The binder, a nanobody, covers one flank of a SirA family protein from Actinomycetota. This surface is made of an exposed strand near the N-terminus, the loop that follows it, and the face of an adjacent helix.

Target sequence: MTDNVLTVDCSGLSCPEPALAAKKALTSTKSGIVEVLVDSTTSRDNVLRAGKRACWAGEALERDEGGFRVVFRK

Starting nanobody: QVQLQESGGGLVQAGGSLRLSCAASGRTSSIYQVGWFRQAPGKEREFVATIIIRLGRTYYTDSVKGRFTISRDNAKNTVYLQMNSLKPDDTAVYYCAASELNLTPSSFQKYVDYWGQGTQVTVSS

Numbering runs sequentially along each chain and follows no antibody scheme. All structures and outcomes here are computed predictions, and none has been measured.

In the starting model, the binder's CDR3 lies along the target strand, with N102 and T104 making backbone hydrogen bonds to target D9 and T7. Binder L103 packs against L6 and V8 of that strand, L101 against A21, K24 and A25 of the helix, and E100 forms a salt bridge with K24. From CDR2, R54 and R57 pair with the target's E17 and D9, and L55 rests on its L13. Every substitution is in the binder, and each mutant is built on and compared with the baseline, the best design up to that point.

## Mutant 1: L101V and T104Y

The L101V/T104Y mutant looks, in the prediction, like a much worse binder than the baseline. It cannot be placed reliably on the target, so there are no new contacts to inspect. Valine may be too short to reach across the target's A21, K24 and A25 as leucine does, or tyrosine too bulky beside its T7. The starting design remains the baseline.

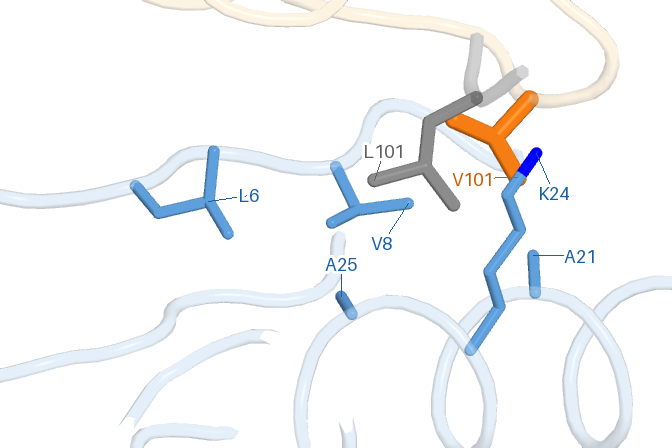
L101V near target L6, V8, A21, K24 and A25, with the old side chain in gray, the new one in orange and target residues in blue. These views use one predicted model apiece and draw its polar contacts as dashes; the text counts only contacts that most of the models share.

## Mutant 2: I52K and L55I

I52K with L55I is expected to raise affinity for the target. In CDR2, I52 has no persistent contact, whereas lysine packs against target D9 and forms a salt bridge with it. I55 only grazes the target's S11, G12 and L13, and binder R54 loses its salt bridge to E17. The new charge pair is the likeliest source of the gain, although the substitutions are not tested apart. Both are carried forward.

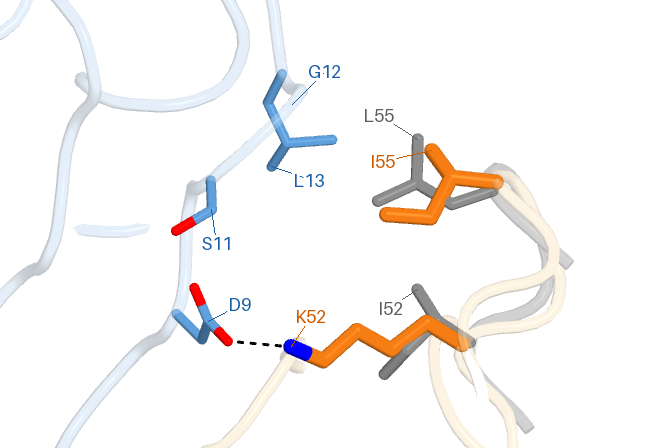
I52K and L55I beside target D9, S11, G12 and L13.

## Mutant 3: R57Y and N102V

When R57Y and N102V are modeled, the complex is strongly destabilized, and no convincing arrangement emerges. In the baseline, R57 hydrogen-bonds to the backbone of target S11, and N102 pairs with the backbone of D9. Valine has the same main-chain groups as asparagine, but its branched side chain may not suit the local conformation. Neither substitution is kept.

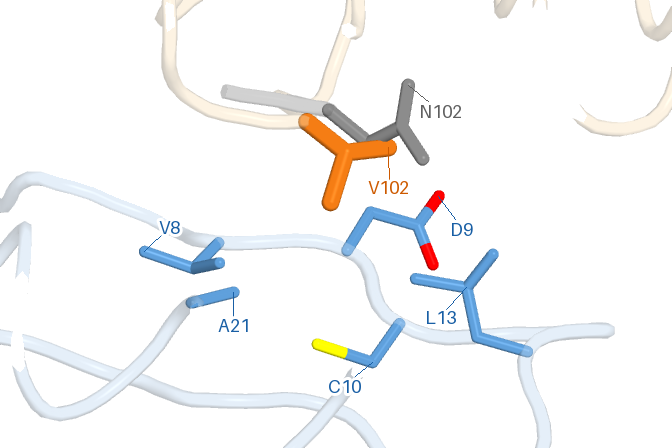
N102V with target V8, D9, C10, L13 and A21.

## Mutant 4: Y32A and T104V

Introduced together, Y32A and T104V improve predicted binding. Y32, in CDR1, only brushes target E17, and alanine makes no lasting contact. V104 preserves both the backbone hydrogen bond and the packing with target T7, as suits a side chain shaped like threonine.

Elsewhere, binder R54 regains its salt bridge with E17, perhaps because the tyrosine is out of the way. Binder R57 loses its bond to S11, S107 its packing on T7, and Y111 a contact with V5. Both substitutions join the baseline.

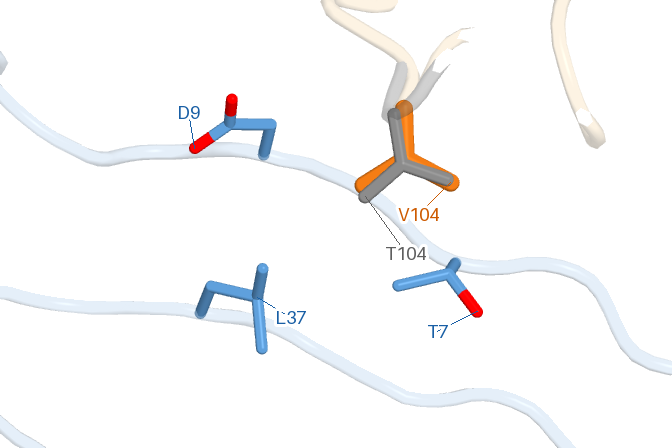
T104V next to target T7, D9 and L37.

## Mutant 5: L101M and L103M

For L101M with L103M, the prediction is a large loss in affinity, with no dependable model of the complex. These leucines cover the target's helix face and its strand residues L6 and V8, respectively. Methionine is hydrophobic too, but unbranched and more flexible, which suggests that shape matters at one or both sites. The leucines stay.

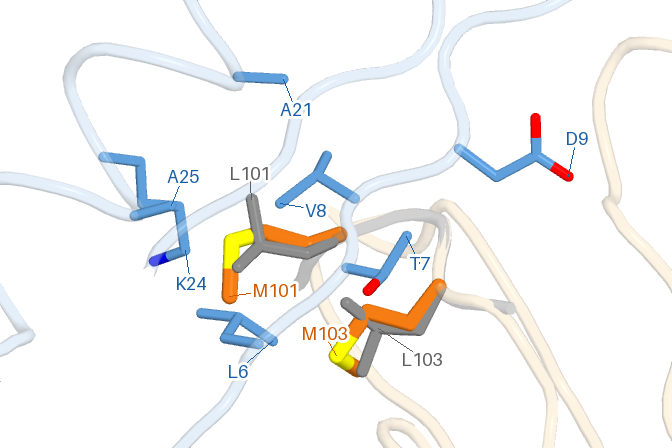
L101M and L103M among target L6, V8, A21, K24 and A25.

## Mutant 6: E100D and V104Q

The E100D/V104Q mutant shows far poorer predicted binding, and its position on the target is uncertain. Aspartate retains the charge of E100 but may fall short of target K24. Glutamine puts a longer, polar side chain where valine fits against target T7. Either could be responsible, and both are dropped.

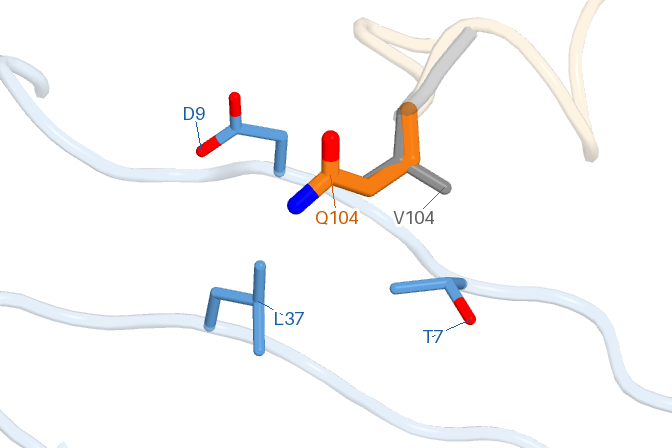
V104Q alongside target T7, D9 and L37.

## Mutant 7: V104E and S106I

The V104E/S106I mutant is predicted to be a much weaker binder than the baseline. E104 keeps the backbone bond and packing with target T7 and also reaches L37, but it brings a negative charge close to D9. Position 106 makes no sustained contact as serine or isoleucine. Repulsion from D9 is therefore the most plausible explanation, and the baseline stands.

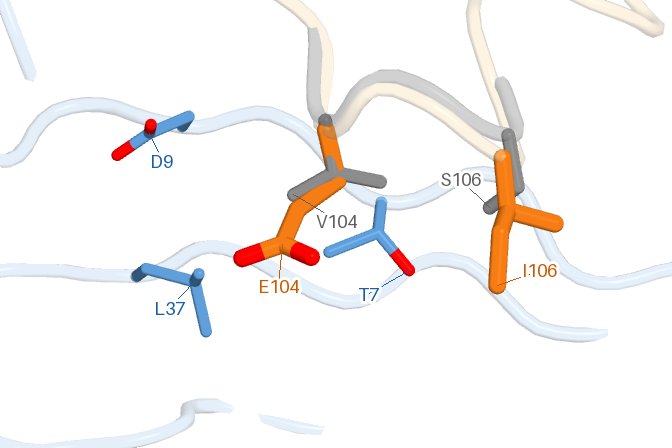
V104E and S106I, shown with target T7, D9 and L37.

## Mutant 8: R54S and S107E

R54S with S107E is expected to lower affinity sharply, and no bound orientation can be trusted. Serine cannot reproduce the packing and salt bridge of R54 with target E17. At 107, glutamate lacks the hydroxyl with which serine can donate a hydrogen bond to the backbone of target T7. Neither is retained.

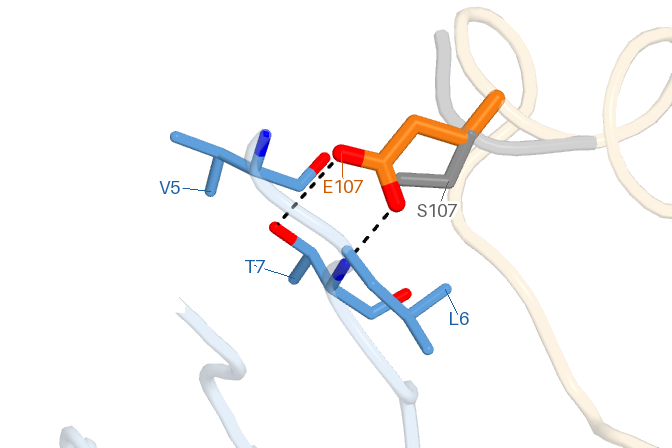
S107E by target V5, L6 and T7.

## Mutant 9: N102K and K110L

Modeling N102K and K110L gives a much less stable complex with no well-defined geometry. K110 makes only a glancing contact with target N4, whereas N102 is part of the backbone pairing with D9. That makes 102 the stronger suspect: a lysine there might crowd binder K52, which already engages D9. The baseline is unchanged.

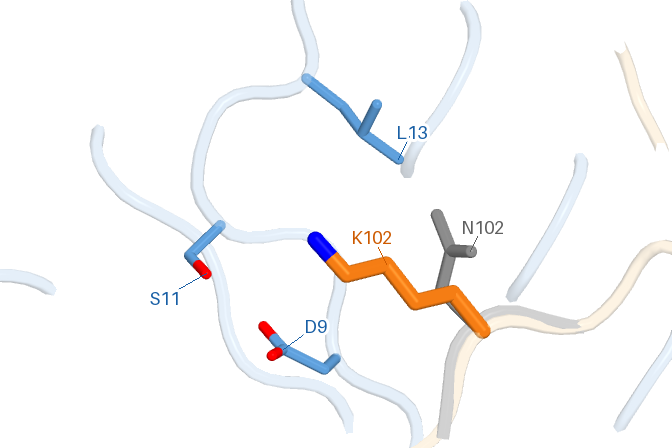
N102K near target D9, S11 and L13.

## Mutant 10: E100S and L103R

In this binder, E100S and L103R severely impair predicted binding, leaving the docking unresolved. Serine removes the charge that pairs with target K24, and arginine brings a charge to the nonpolar patch of target L6 and V8. Both look chemically unfavorable, and both are discarded.

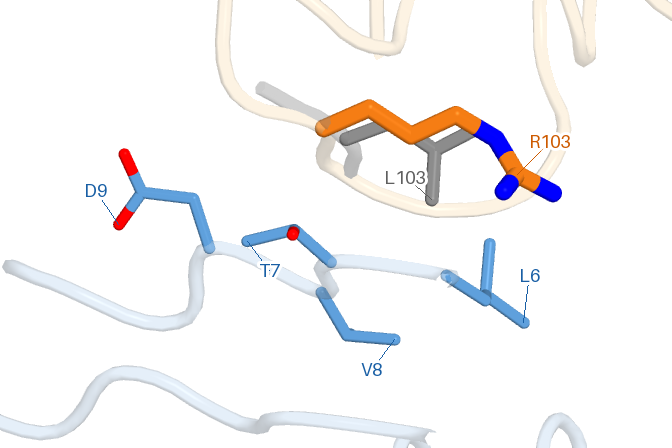
L103R with target L6, T7, V8 and D9.

## Mutant 11: R57Y and K110V

R57Y with K110V gives a predicted loss in affinity. R57 lightly touches target D9, S11 and G12, and tyrosine gives up those contacts, while V110 skims N4 just as lysine does. Such small differences explain little, though removing positive charges near an acidic stretch of the target may contribute.

R57Y still allows a defined complex here, which points toward N102V as the greater problem in mutant 3, albeit on a different baseline. Neither substitution goes forward.

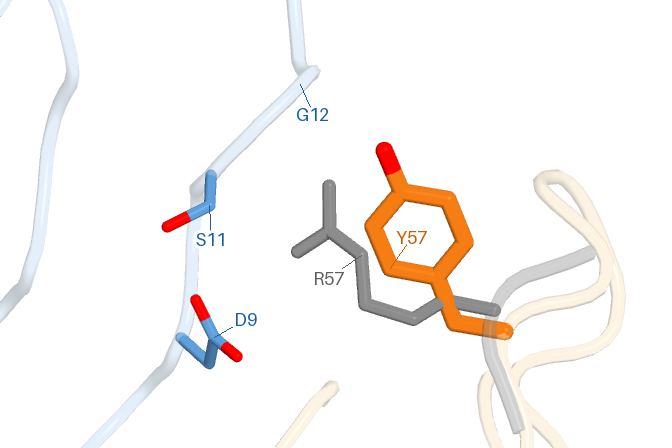
R57Y beside target D9, S11 and G12.

## Mutant 12: Y111N and V112A

The Y111N/V112A mutant shows much better predicted binding. Locally there is little to account for it: N111 packs on target L6 as the tyrosine does, and position 112 has no regular target contact before or after.

The new contacts are in CDR2, where K52 gains a hydrogen bond to target S11 and I55 now packs against G12 and L13. Smaller side chains at the end of CDR3 may let the whole nanobody settle more closely. The pair becomes part of the baseline.

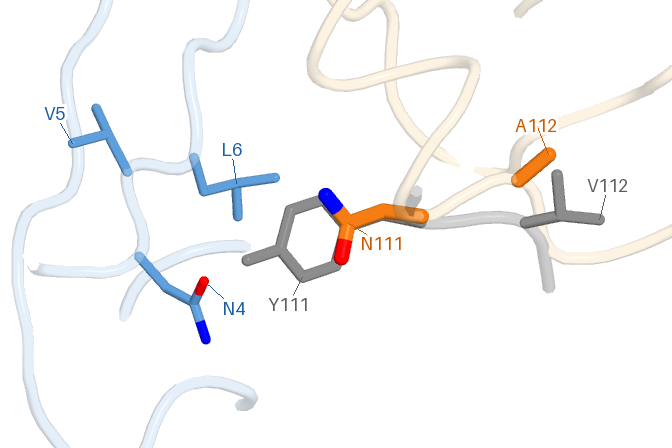
Y111N and V112A, shown with target N4, V5 and L6.

## Mutant 13: R54H and L101F

The R54H/L101F mutant looks much worse than the baseline in predicted binding. Histidine loses the salt bridge to target E17, and phenylalanine still packs on K24 and A25 but no longer on A21.

Binder E100 exchanges its salt bridge with K24 for a hydrogen bond involving the backbone, K52 loses a bond to S11, and I55 leaves G12. New contacts from binder R57 to the S11 backbone and from S107 to T7 apparently do not compensate. The ring may be too large to sit as leucine does, but the lost charge pair at 54 could matter as much. Both are set aside.

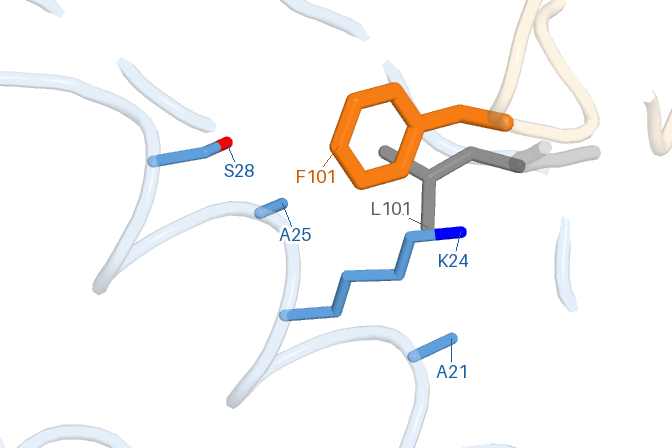
L101F against target A21, K24, A25 and S28.

## Mutant 14: R54N and I55R

R54N with I55R is expected to reduce affinity greatly. N54 still reaches target E17, but with a hydrogen bond in place of the salt bridge. R55 keeps the packing on target L13 and adds a hydrogen bond to S14, while losing G12. The new polar contacts seem a poor exchange for a charge pair and a snug nonpolar fit, and the baseline is kept.

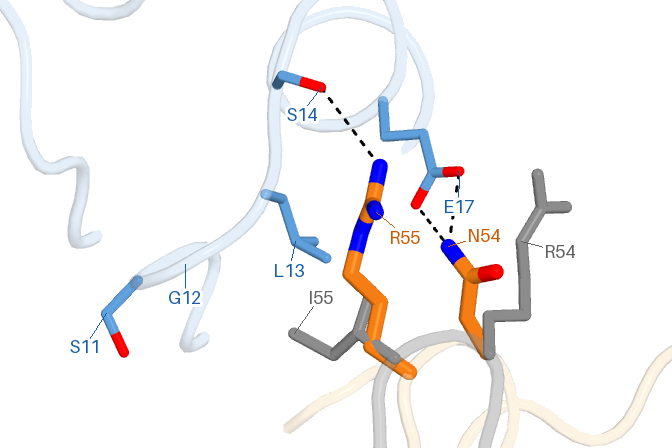
R54N and I55R with target S11, G12, L13, S14 and E17.

## Mutant 15: I55E and E100D

With I55E and E100D modeled, the complex is markedly destabilized. E55 packs on target L13 but not G12, and places a charge against a nonpolar side chain. D100 makes a backbone-mediated hydrogen bond to target K24 but no salt bridge, consistent with aspartate being too short. Binder S107 gains packing on T7, apparently to little benefit. Neither substitution is adopted.

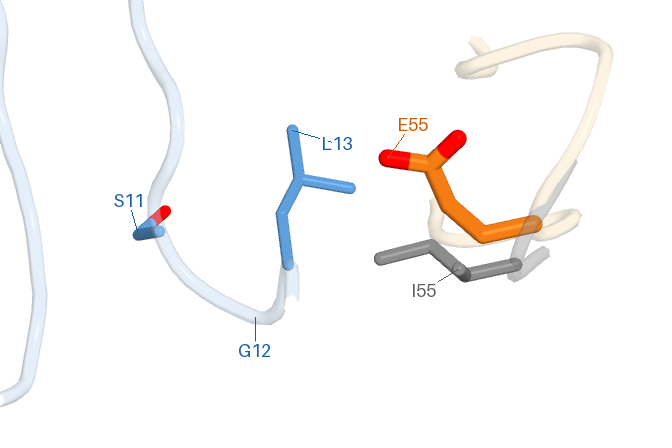
I55E next to target S11, G12 and L13.

## Mutant 16: R57G and S107N

R57G and S107N together substantially impair predicted binding. Glycine removes the arginine's faint contacts with target S11, G12 and D39. N107 keeps the hydrogen bonds to the backbone of target V5 and T7 and adds packing on L6, while binder N111 loses its own contact with L6. The contacts do not explain so large a drop, though glycine may loosen CDR2. Both are left out.

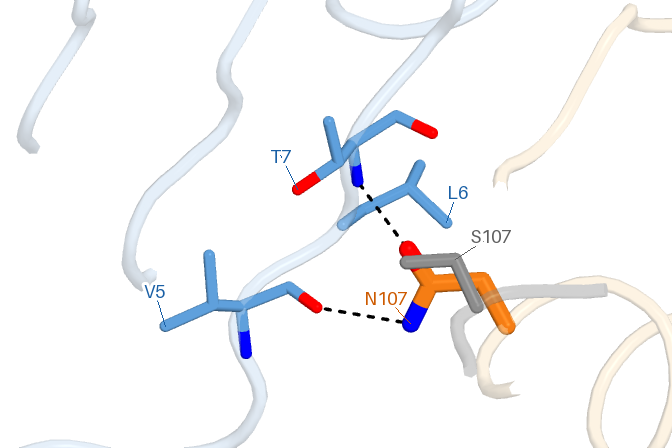
S107N along target V5, L6 and T7.

## What this target asks of a binder

The best design is mutant 12, which carries Y32A, I52K, L55I, T104V, Y111N and V112A. It is predicted to bind far better than the starting nanobody, with a confidently modeled interface.

Final nanobody: QVQLQESGGGLVQAGGSLRLSCAASGRTSSIAQVGWFRQAPGKEREFVATIKIRIGRTYYTDSVKGRFTISRDNAKNTVYLQMNSLKPDDTAVYYCAASELNLVPSSFQKNADYWGQGTQVTVSS

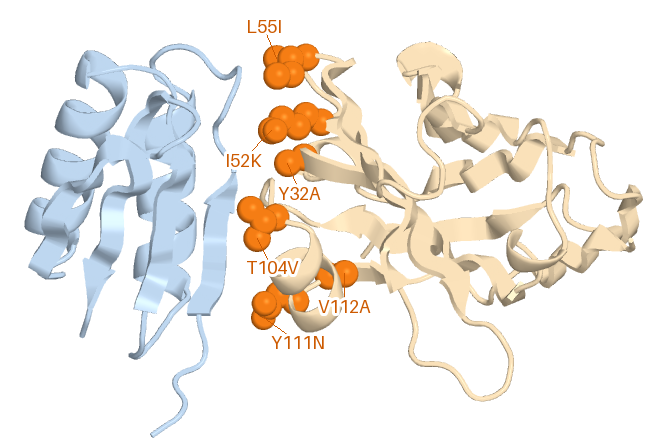
The final complex, with the target in pale blue, the binder in pale orange and the side chains that differ from the start as orange spheres.

Because the substitutions come in pairs, preferences at single positions are inferences. The predictions favor a CDR3 that pairs with the target strand through the backbones of N102 and V104, with a small S107 bonding to the backbone of target V5 and T7. They favor leucine at 101 against the helix and at 103 against target L6 and V8, and a compact, branched residue at 104.

Around this core, they favor long, complementary charges: binder K52 for target D9, R54 for E17, and E100 for K24. An aliphatic residue at 55 suits the target's G12 and L13. Keeping R57 is favored despite its light contacts, as are the smaller side chains introduced at 32, 111 and 112.

The changes to avoid, on these predictions, are reshaping the two leucines, replacing N102, shortening or neutralizing the salt-bridge partners, charging positions 55 or 103, and putting a large or acidic side chain at 104, close to the target's D9.